Fitting an antibody Fv to a DUF3052 family protein

How can antibody loops cover a surface that mixes hydrophobic side chains, charges and exposed backbone, when every polar group they bury gives up water? This is the problem posed by a site built largely of strands on a DUF3052 family protein from Actinomycetes. All structures and binding effects described here are computed, not measured.

Target: MVAFHREYARLAGEAAGLVEDLADHAALWIAWPRRAAGHVSDITENGLREVFLPLGVVDVKVAALGEDWSGLKFVRRKENRTENRKENRTENQKEKRRS

Starting binder: VH: QVQLVQSGAEVKKPGASVKVSCKASGYNFTKYLINWVRQAPGQGLEWMGWIIPDGGITNYAQKVQGRVTMTADTSTSTAYMDLRSLRSDDTAVYYCARSPIDYSDDEFGVWGQGTTVTVSS VL: DIVMTQTPLSLSVTPGQPASISCKSSQSLLDGVGDNDLYWYLQKPGQPPQLLIYKASNRASGVPDRFSGSGSGTDFTLKISRVEAEDVGIYYCMQSFEDPNTFGQGTKVEIK

A model of the two together, with the target as the first chain:
């Protein structure tokens, strides 16, 4: 899955949903405007880590995604890939329905 | 049964273009990106770039940036590499090779048979 | 760009004897999940490369157990415990830690 973002605040607001929908062993690429191509954005490589690492993913690769985008590849931490992730989603869904 | 089958050998003049095809079978084409790697006679392996077939996202090596276009047709499970403004030092065997888009162990895990491109006057 | 340096570039081995190939990267290949993004390939004469070792130390499917990989960070080694005639070819290390993916220069292994 590749998600393209230009603004940090919008990315930060969407990040939890992107990670929740990420299947085990799947990768999430986050693309932001590439400074080497002359683009301006408040998203930085370290800014992406600040947003995503607390959500139980880690970055494993950095790459250009065409001429205009920088990309950072995130995957689930090994401890978050199986029953713990599924169990947590189920418990959150139960709590939401009870309210 | 996972295979990458490439188009046949080509002989070109300097300044021409070549388009090499790479047809995939035996797997879900959209779960893997396709790398292109070339090997000049008697020399090592040189990465040229990759394409993610679904959506057509590419990353090209700096040395060929501006002369290469990589495309993919998901309906035929075929990737293409079009190299323009050919020079004699583009003479090489061109390989396609797949890597997972997701985090996996199988980087450059399956290779095509290679396509020889000869550029001569 | 990550430079991959192989030594030796050529190796002549008596059948049944061990072989060892070194690969050094210009920066660490250890990724965020704790894997080394280092791969070994064999290109037999007249064939495309084939994957031997993934993530520095794991044999690919169908690869004989006489092949083993080791190392971490910047220093990696491929060992062949007993070289056989079918092991002749050029061995490459490759990094997938960042783009461009880069290969070592290759190590030609011959039977003497």
């Amino acid at each position: 899955m590749v998600a393209f973002h230009r603004e940090y605040a919008r990315l930060a607001g969407e990040a939890a949903g992107l990670v929740e929908d990420l299947a085990d062993h799947a990768a999430l690429w986050i693309a932001w405007p590439r400074r080497a191509a002359g683009h301006v954005s408040d998203i930085t490589e370290n800014g992406l880590r600040e947003v995503f690492l607390p959500l139980g993913v880690v970055d494993v690769k950095v790459a250009a995604l065409g001429e205009d985008w920088s990309g950072l590849k995130f995957v689930r931490r090994k401890e978050n890939r199986t029953e713990n992730r599924k169990e947590n989603r189920t418990e959150n869904q139960k709590e939401k329905r009870r309210s | 049964q996972v295979q990458l089958v490439q188009s046949g050998a080509e002989v070109k003049k300097p300044g021409a273009s070549v388009k090499v095809s790479c047809k995939a079978s035996g797997y879900n084409f959209t779960k893997y990106l396709i790398n292109w790697v070339r090997q000049a006679p008697g020399q090592g392996l040189e990465w040229m770039g990759w394409i993610i077939p679904d959506g057509g996202i590419t990353n090209y090596a700096q040395k060929v940036q501006g002369r290469v276009t990589m495309t993919a047709d998901t309906s035929t499970s075929t990737a293409y590499m079009d190299l323009r403004s050919l020079r004699s030092d583009d003479t090489a065997v061109y390989y396609c090779a797949r890597s997972p888009i997701d985090y996996s162990d199988d980087e450059f895990g399956v290779w095509g048979q290679g396509t020889t491109v000869t550029v001569s006057s | 760009d990550i430079v991959m340096t192989q030594t030796p570039l050529s190796l002549s081995v008596t059948p049944g004897q061990p072989a060892s190939i070194s690969c050094k990267s210009s920066q660490s290949l250890l990724d965020g999940v704790g894997d080394n993004d280092l791969y070994w390939y064999l290109q037999k004469p007249g064939q495309p490369p084939q994957l031997l070792i993934y993530k520095a130390s794991n044999r690919a499917s169908g690869v004989p157990d006489r092949f083993s990989g080791s190392g971490s960070g910047t220093d990696f080694t491929l060992k062949i415990s007993r070289v056989e005639a079918e092991d002749v070819g050029i061995y490459y290390c490759m990094q997938s830690f960042e783009d461009p993916n880069t290969f070592g220069q290759g190590t030609k292994v011959e039977i003497k």

Numbering is sequential along each chain. Binder residues are marked VH or VL, and unmarked residues belong to the target. Each mutant is compared with the parent, the best design so far.

What does VH Asp102Leu + VL Val33Ala do? The aspartate, in CDR-H3, rests against Ala26 and hydrogen-bonds to the Ala27 backbone, while the valine, in CDR-L1, contacts Val60. The modelled interface deteriorates sharply, and no reliable pose emerges. Losing the aspartate's hydrogen bond may contribute, but the two edits cannot be separated here.

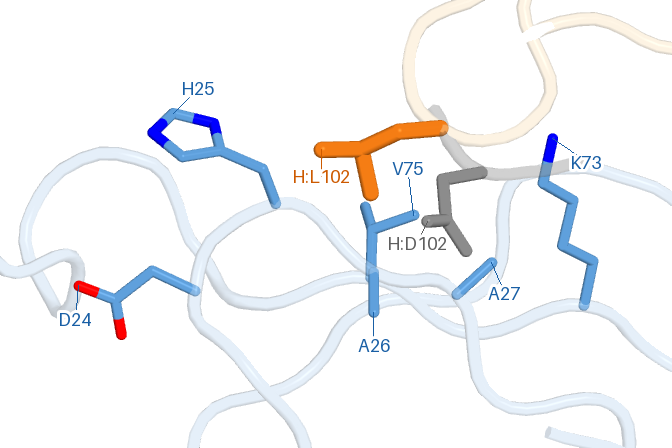
VH Asp102Leu near Ala26, Ala27 and Lys73, with the old side chain gray, the new one orange and target residues blue. Throughout, dashed lines are the polar contacts of just the one model drawn; some don't hold up in repeat predictions, and the text doesn't count them.

What if the set is widened to VH Asp102Leu + VL Asp31Asn + VL Val33Ala + VL Asp99Glu? VL Asp31 touches Val60, and VL Asp99, in CDR-L3, pairs with Lys61 and contacts Ala63. This mutant is predicted to bind far more weakly than the parent. It too lacks a dependable pose, so contacts offer no explanation.

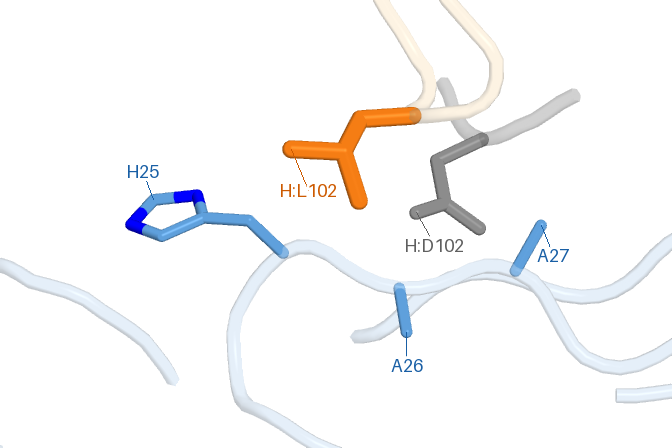
VH Asp102Leu beside His25, Ala26 and Ala27.

How does VH Ile101Phe fare? This CDR-H3 isoleucine hydrogen-bonds to Lys73 through its backbone. The edit is predicted to be beneficial, and the mutant becomes the parent. Phenylalanine keeps that bond and adds packing against Met1, Val2 and Trp29. Its larger ring probably covers a hydrophobic patch that isoleucine reaches poorly.

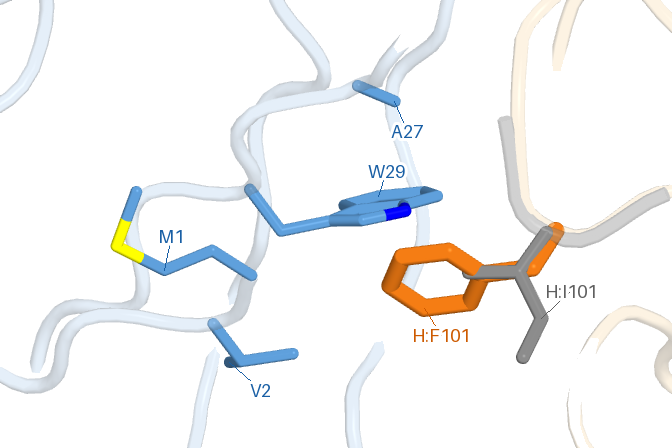
VH Ile101Phe with Met1, Val2 and Trp29.

What follows from VH Ser104Ile + VL Val33Ala? The CDR-H3 serine has no lasting contact, whereas the valine now lies against Val58, Val60 and Lys78. The modelled interface improves, and both edits are carried forward. Isoleucine packs against His25 and Val75, and its backbone hydrogen-bonds to that of His25. Alanine only grazes the valine's former partners, suggesting that the gain lies in CDR-H3, although this pair alone cannot show it.

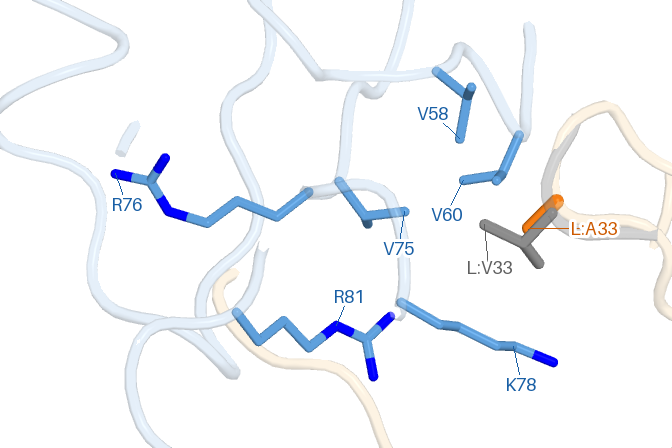
VL Val33Ala with Val58, Val60 and Lys78.

How does the complex respond to VH Phe101Ile + VH Ile104Asp + VL Glu98Gln + VL Asp99Glu? The phenylalanine covers Val2 and Trp29 and bonds to Trp29 through its backbone, and the isoleucine covers His25 and Val75. VL Glu98 brushes Lys61 and Val62, and VL Asp99 pairs with Lys61. These edits are predicted to destabilize the complex greatly. The binder shifts, VH Ile101 scarcely reaches Trp29, and VH Asp104 pairs with Lys73. VL Gln98 loses contact, while VL Glu99 touches Lys61 without a salt bridge. The new ion pair apparently cannot repay these losses.

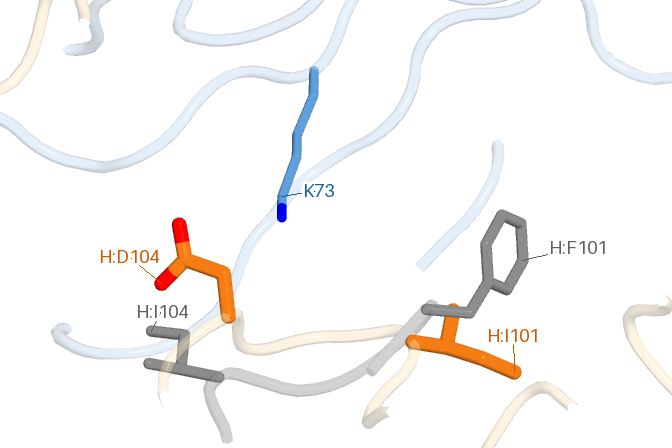
VH Ile104Asp + VH Phe101Ile near Lys73, with the parent laid onto the new pose.

What is the effect of VH Asp102Pro + VL Glu98Gln? The aspartate now hydrogen-bonds to the Met1 backbone and shares a backbone bond with Ala27, while the glutamate skims Lys61 and Val62. The pair is predicted to be neutral, and the parent stays. In a shifted pose, proline keeps the Ala27 bond but loses the one to Met1, and glutamine brushes Lys61. New bonds from the VH Ile104 backbone to Lys73 and from VH Asp106 to Lys61 may offset the loss.

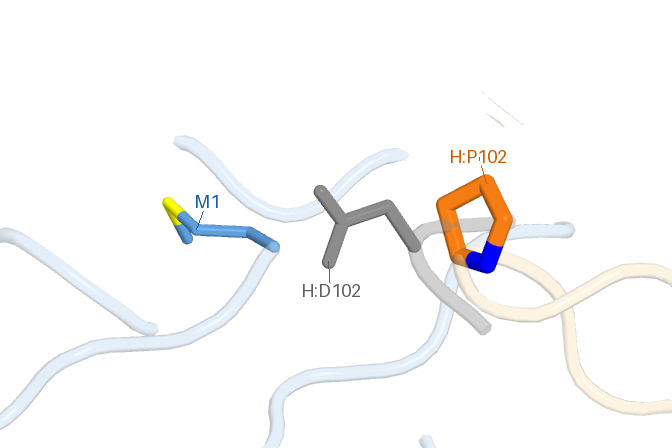
VH Asp102Pro near Met1, with the parent laid onto the new pose.

What happens with VH Pro100Asp + VH Tyr103Gln + VL Asp31Leu + VL Gly32Tyr? In CDR-H3, the proline grazes Lys73 and the tyrosine leans on His25. In CDR-L1, the aspartate touches Val60 and the glycine bonds backbone to backbone with Asp59. Much weaker binding is predicted, with no trustworthy pose. Replacing proline and glycine could reshape both loops, but no single edit can be blamed.

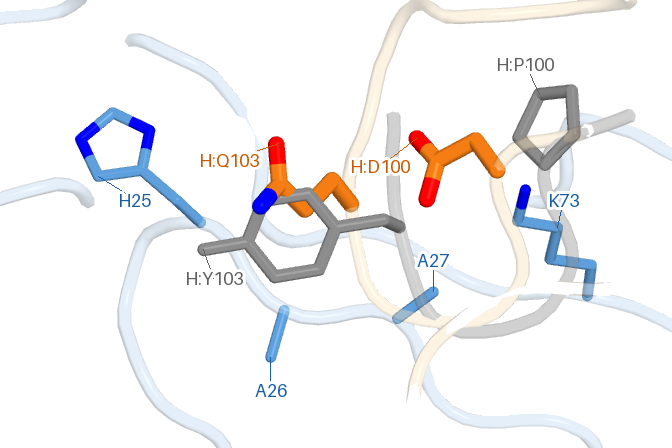
VH Tyr103Gln + VH Pro100Asp with His25, Ala26, Ala27 and Lys73.

What does VH Ile104Ser do alone? The isoleucine contacts His25 and Val75 and shares a backbone bond with His25. The reversion is predicted to be deleterious. Serine holds none of these contacts, although VH Asn59 gains one with Ala64. This isolates the value of isoleucine, whose hydrophobic packing probably helps hold the backbone in place.

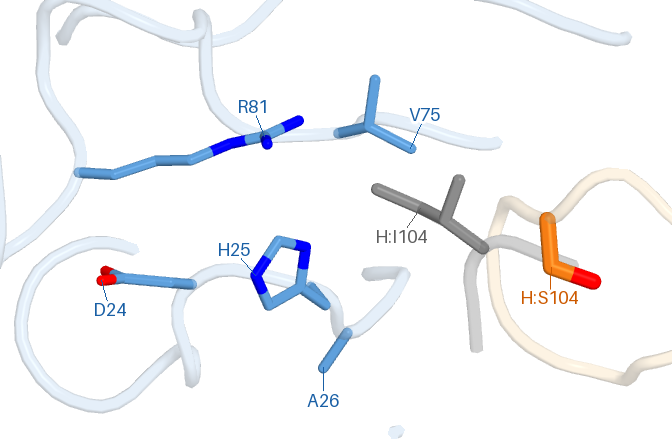
VH Ile104Ser with His25, Val75 and Arg81.

How does VL Asn101Asp affect the complex? This CDR-L3 asparagine lies at the edge of contact with Lys61. The modelled interface deteriorates. Yet aspartate forms a salt bridge with Lys61, and hydrogen bonds appear from VL Ser96 to Lys61, VH Asn59 to Ala64 and VH Gln65 to Glu67. The contacts do not explain the result. One possibility is that desolvating another carboxylate costs more than the bridge returns.

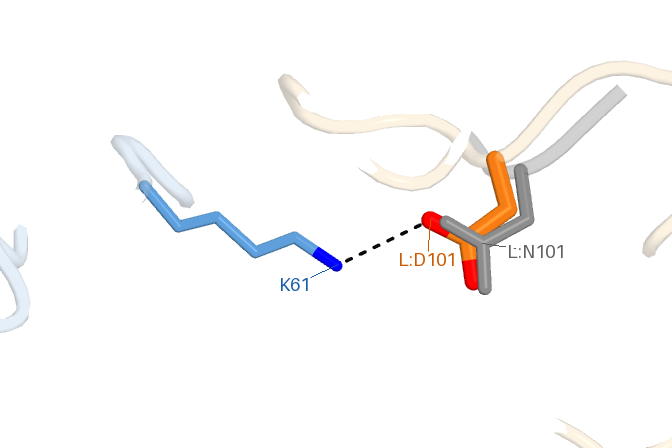
VL Asn101Asp beside Lys61.

What comes of VH Phe101Ser + VH Ile104Arg + VL Asp35Leu + VL Asn101Glu? The two VH residues cover Val2, Trp29, His25 and Val75. VL Asp35, in CDR-L1, pairs with Lys78, and the asparagine skims Lys61. The combination is predicted to be strongly deleterious. The pose moves, serine only brushes Ala27 and Lys73, and leucine finds no steady partner. Arginine pairs with Glu95 and glutamate with Lys61, while VL Asp99 loses its bridge. New ion pairs again seem a poor exchange for the existing packing and bridges.

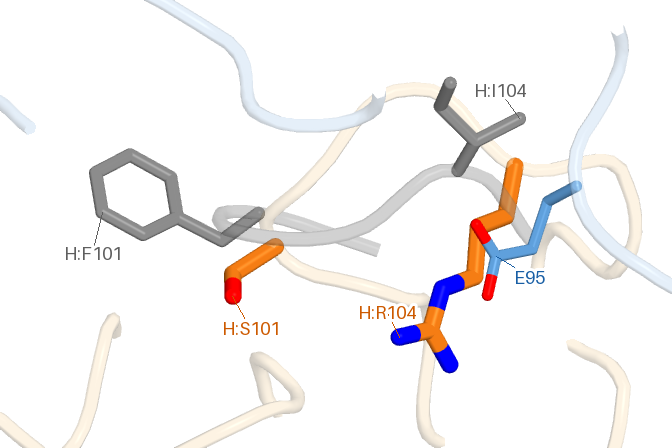
VH Ile104Arg + VH Phe101Ser with Glu95, the parent laid onto the new pose.

How does VH Asp102Gly + VL Asp35Glu compare with the parent? The first aspartate bonds to Met1 and Ala27, the second to Lys78. The mutant is predicted to bind far more weakly. Glutamate preserves the Lys78 salt bridge, but glycine trades both of its position's bonds for a backbone bond to Lys73. A more flexible CDR-H3 is a plausible cause, though the longer VL side chain may also matter.

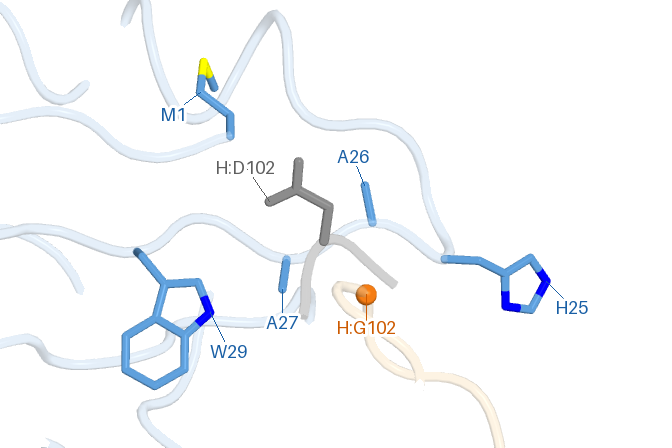
VH Asp102Gly with Met1, Ala27 and Trp29.

What results from VH Phe101Ala + VH Asp102Ser + VL Asp31Lys + VL Ser96Tyr? The VH residues engage Val2, Trp29, Met1 and Ala27, while VL Asp31 touches Val60 and VL Ser96, in CDR-L3, grazes Lys61. The modelled interface deteriorates severely, leaving no reliable pose. Removing the aromatic ring at VH 101 and adding positive charge near target lysines could both contribute.

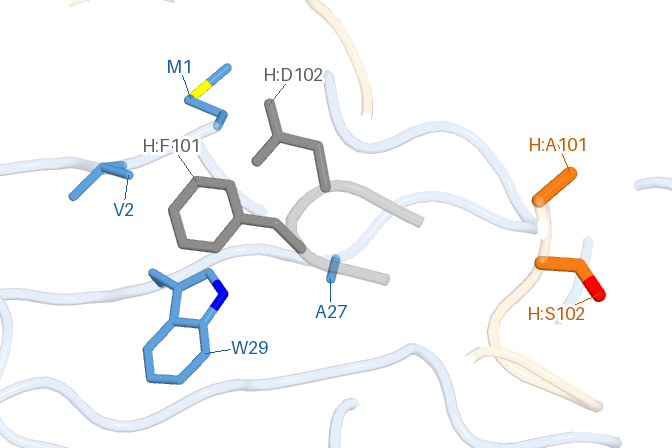
VH Asp102Ser + VH Phe101Ala with Met1, Val2, Ala27 and Trp29, the mutant laid onto the parent's pose.

What should one expect of VH Ile57Arg + VH Asp102Leu + VH Tyr103Thr + VL Ser96Asp? The CDR-H2 isoleucine contacts Leu65, the aspartate bonds to Met1 and Ala27, the tyrosine rests on His25, and the serine just reaches Lys61. The modelled interface is about as good as before, and the parent is retained. Arginine lies against Phe4 and Leu65, leucine touches Met1 and keeps the Ala27 backbone bond, and VL Asp96 pairs with Lys61. Threonine makes only glancing contacts, so gains and losses may cancel. Leucine at VH 102 appears tolerable in this setting.

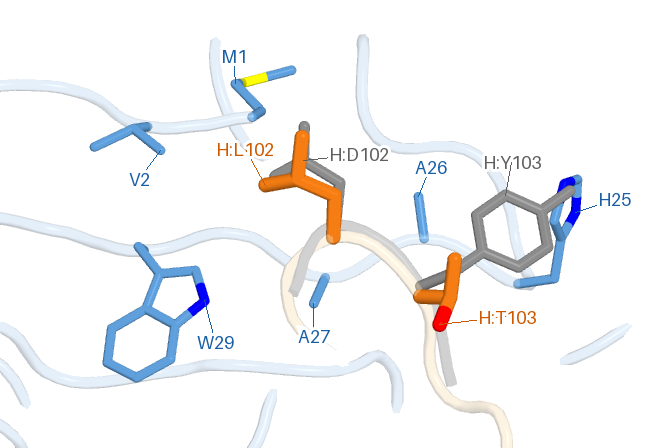
VH Asp102Leu + VH Tyr103Thr with Met1, His25 and Ala27.

What does VH Asp102Ala do by itself? The aspartate holds the backbones of Met1 and Ala27. The edit is predicted to destabilize the complex. Alanine loses both bonds and merely skims His25, Ala26, Ala27 and Lys73. Since proline and leucine keep the Ala27 bond in neutral mutants, backbone placement probably matters more here than charge.

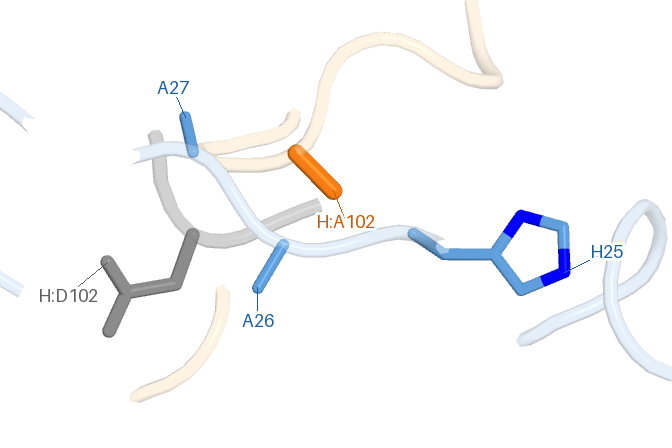
VH Asp102Ala with His25, Ala26 and Ala27, the parent laid onto the new pose.

How does VH Leu33Ile + VH Gly55Leu + VH Asp102Pro + VL Phe97Gln fare? Neither the CDR-H1 leucine nor the CDR-H2 glycine has a steady contact. The aspartate bonds to Met1 and Ala27, and the CDR-L3 phenylalanine brushes Val60 and Lys61. The mutant is predicted to bind more tightly and becomes the parent. In a shifted pose, VH Leu55 reaches Phe4, and proline packs against Met1 and Val2 while keeping the Ala27 bond. VH Tyr103 gains contact with Ala26, and the VH Ile104 backbone bonds to Lys73. VH Ile33 and VL Gln97 add no contacts. Wider hydrophobic coverage is a likely reason, though no edit is isolated.

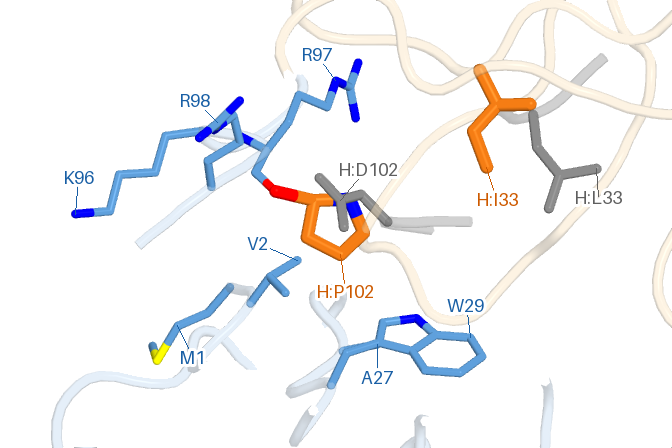
VH Asp102Pro + VH Leu33Ile with Met1, Val2, Ala27 and Trp29.

This design is the best overall and is predicted to bind far more tightly than the start. It carries VH Leu33Ile + VH Gly55Leu + VH Ile101Phe + VH Asp102Pro + VH Ser104Ile + VL Val33Ala + VL Phe97Gln.

Final binder: VH: QVQLVQSGAEVKKPGASVKVSCKASGYNFTKYIINWVRQAPGQGLEWMGWIIPDLGITNYAQKVQGRVTMTADTSTSTAYMDLRSLRSDDTAVYYCARSPFPYIDDEFGVWGQGTTVTVSS VL: DIVMTQTPLSLSVTPGQPASISCKSSQSLLDGAGDNDLYWYLQKPGQPPQLLIYKASNRASGVPDRFSGSGSGTDFTLKISRVEAEDVGIYYCMQSQEDPNTFGQGTKVEIK

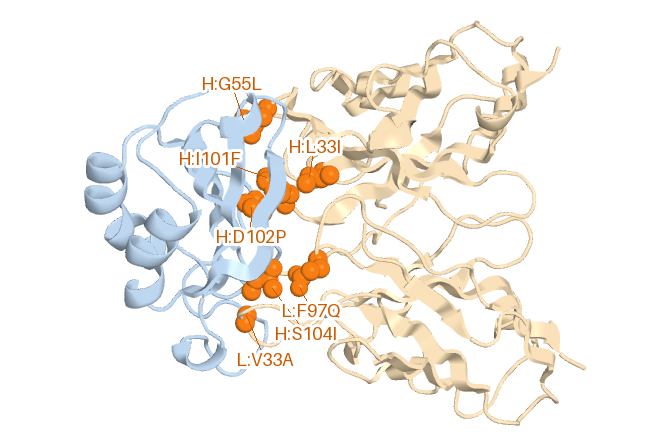
The final complex, with the target pale blue, the binder pale orange and side chains that differ from the start as orange spheres.

The predictions favor a CDR-H3 that combines hydrophobic packing with backbone hydrogen bonds. The best-supported choices are an aromatic ring at VH 101, against Val2 and Trp29, and a branched hydrophobic residue at VH 104, against His25 and Val75. VH 102 is best filled by a residue that preserves the Ala27 backbone bond, such as proline or aspartate. Around this core, the favored model has VH Trp50, VH Leu55 and VH Ile57 covering Phe4 and Leu65, with VL Asp35 and VL Asp99 pairing with Lys78 and Lys61. The predictions argue against small residues at VH 101 or VH 102, polar or charged ones at VH 104, and an added acid at VL 101, even when it makes a new salt bridge.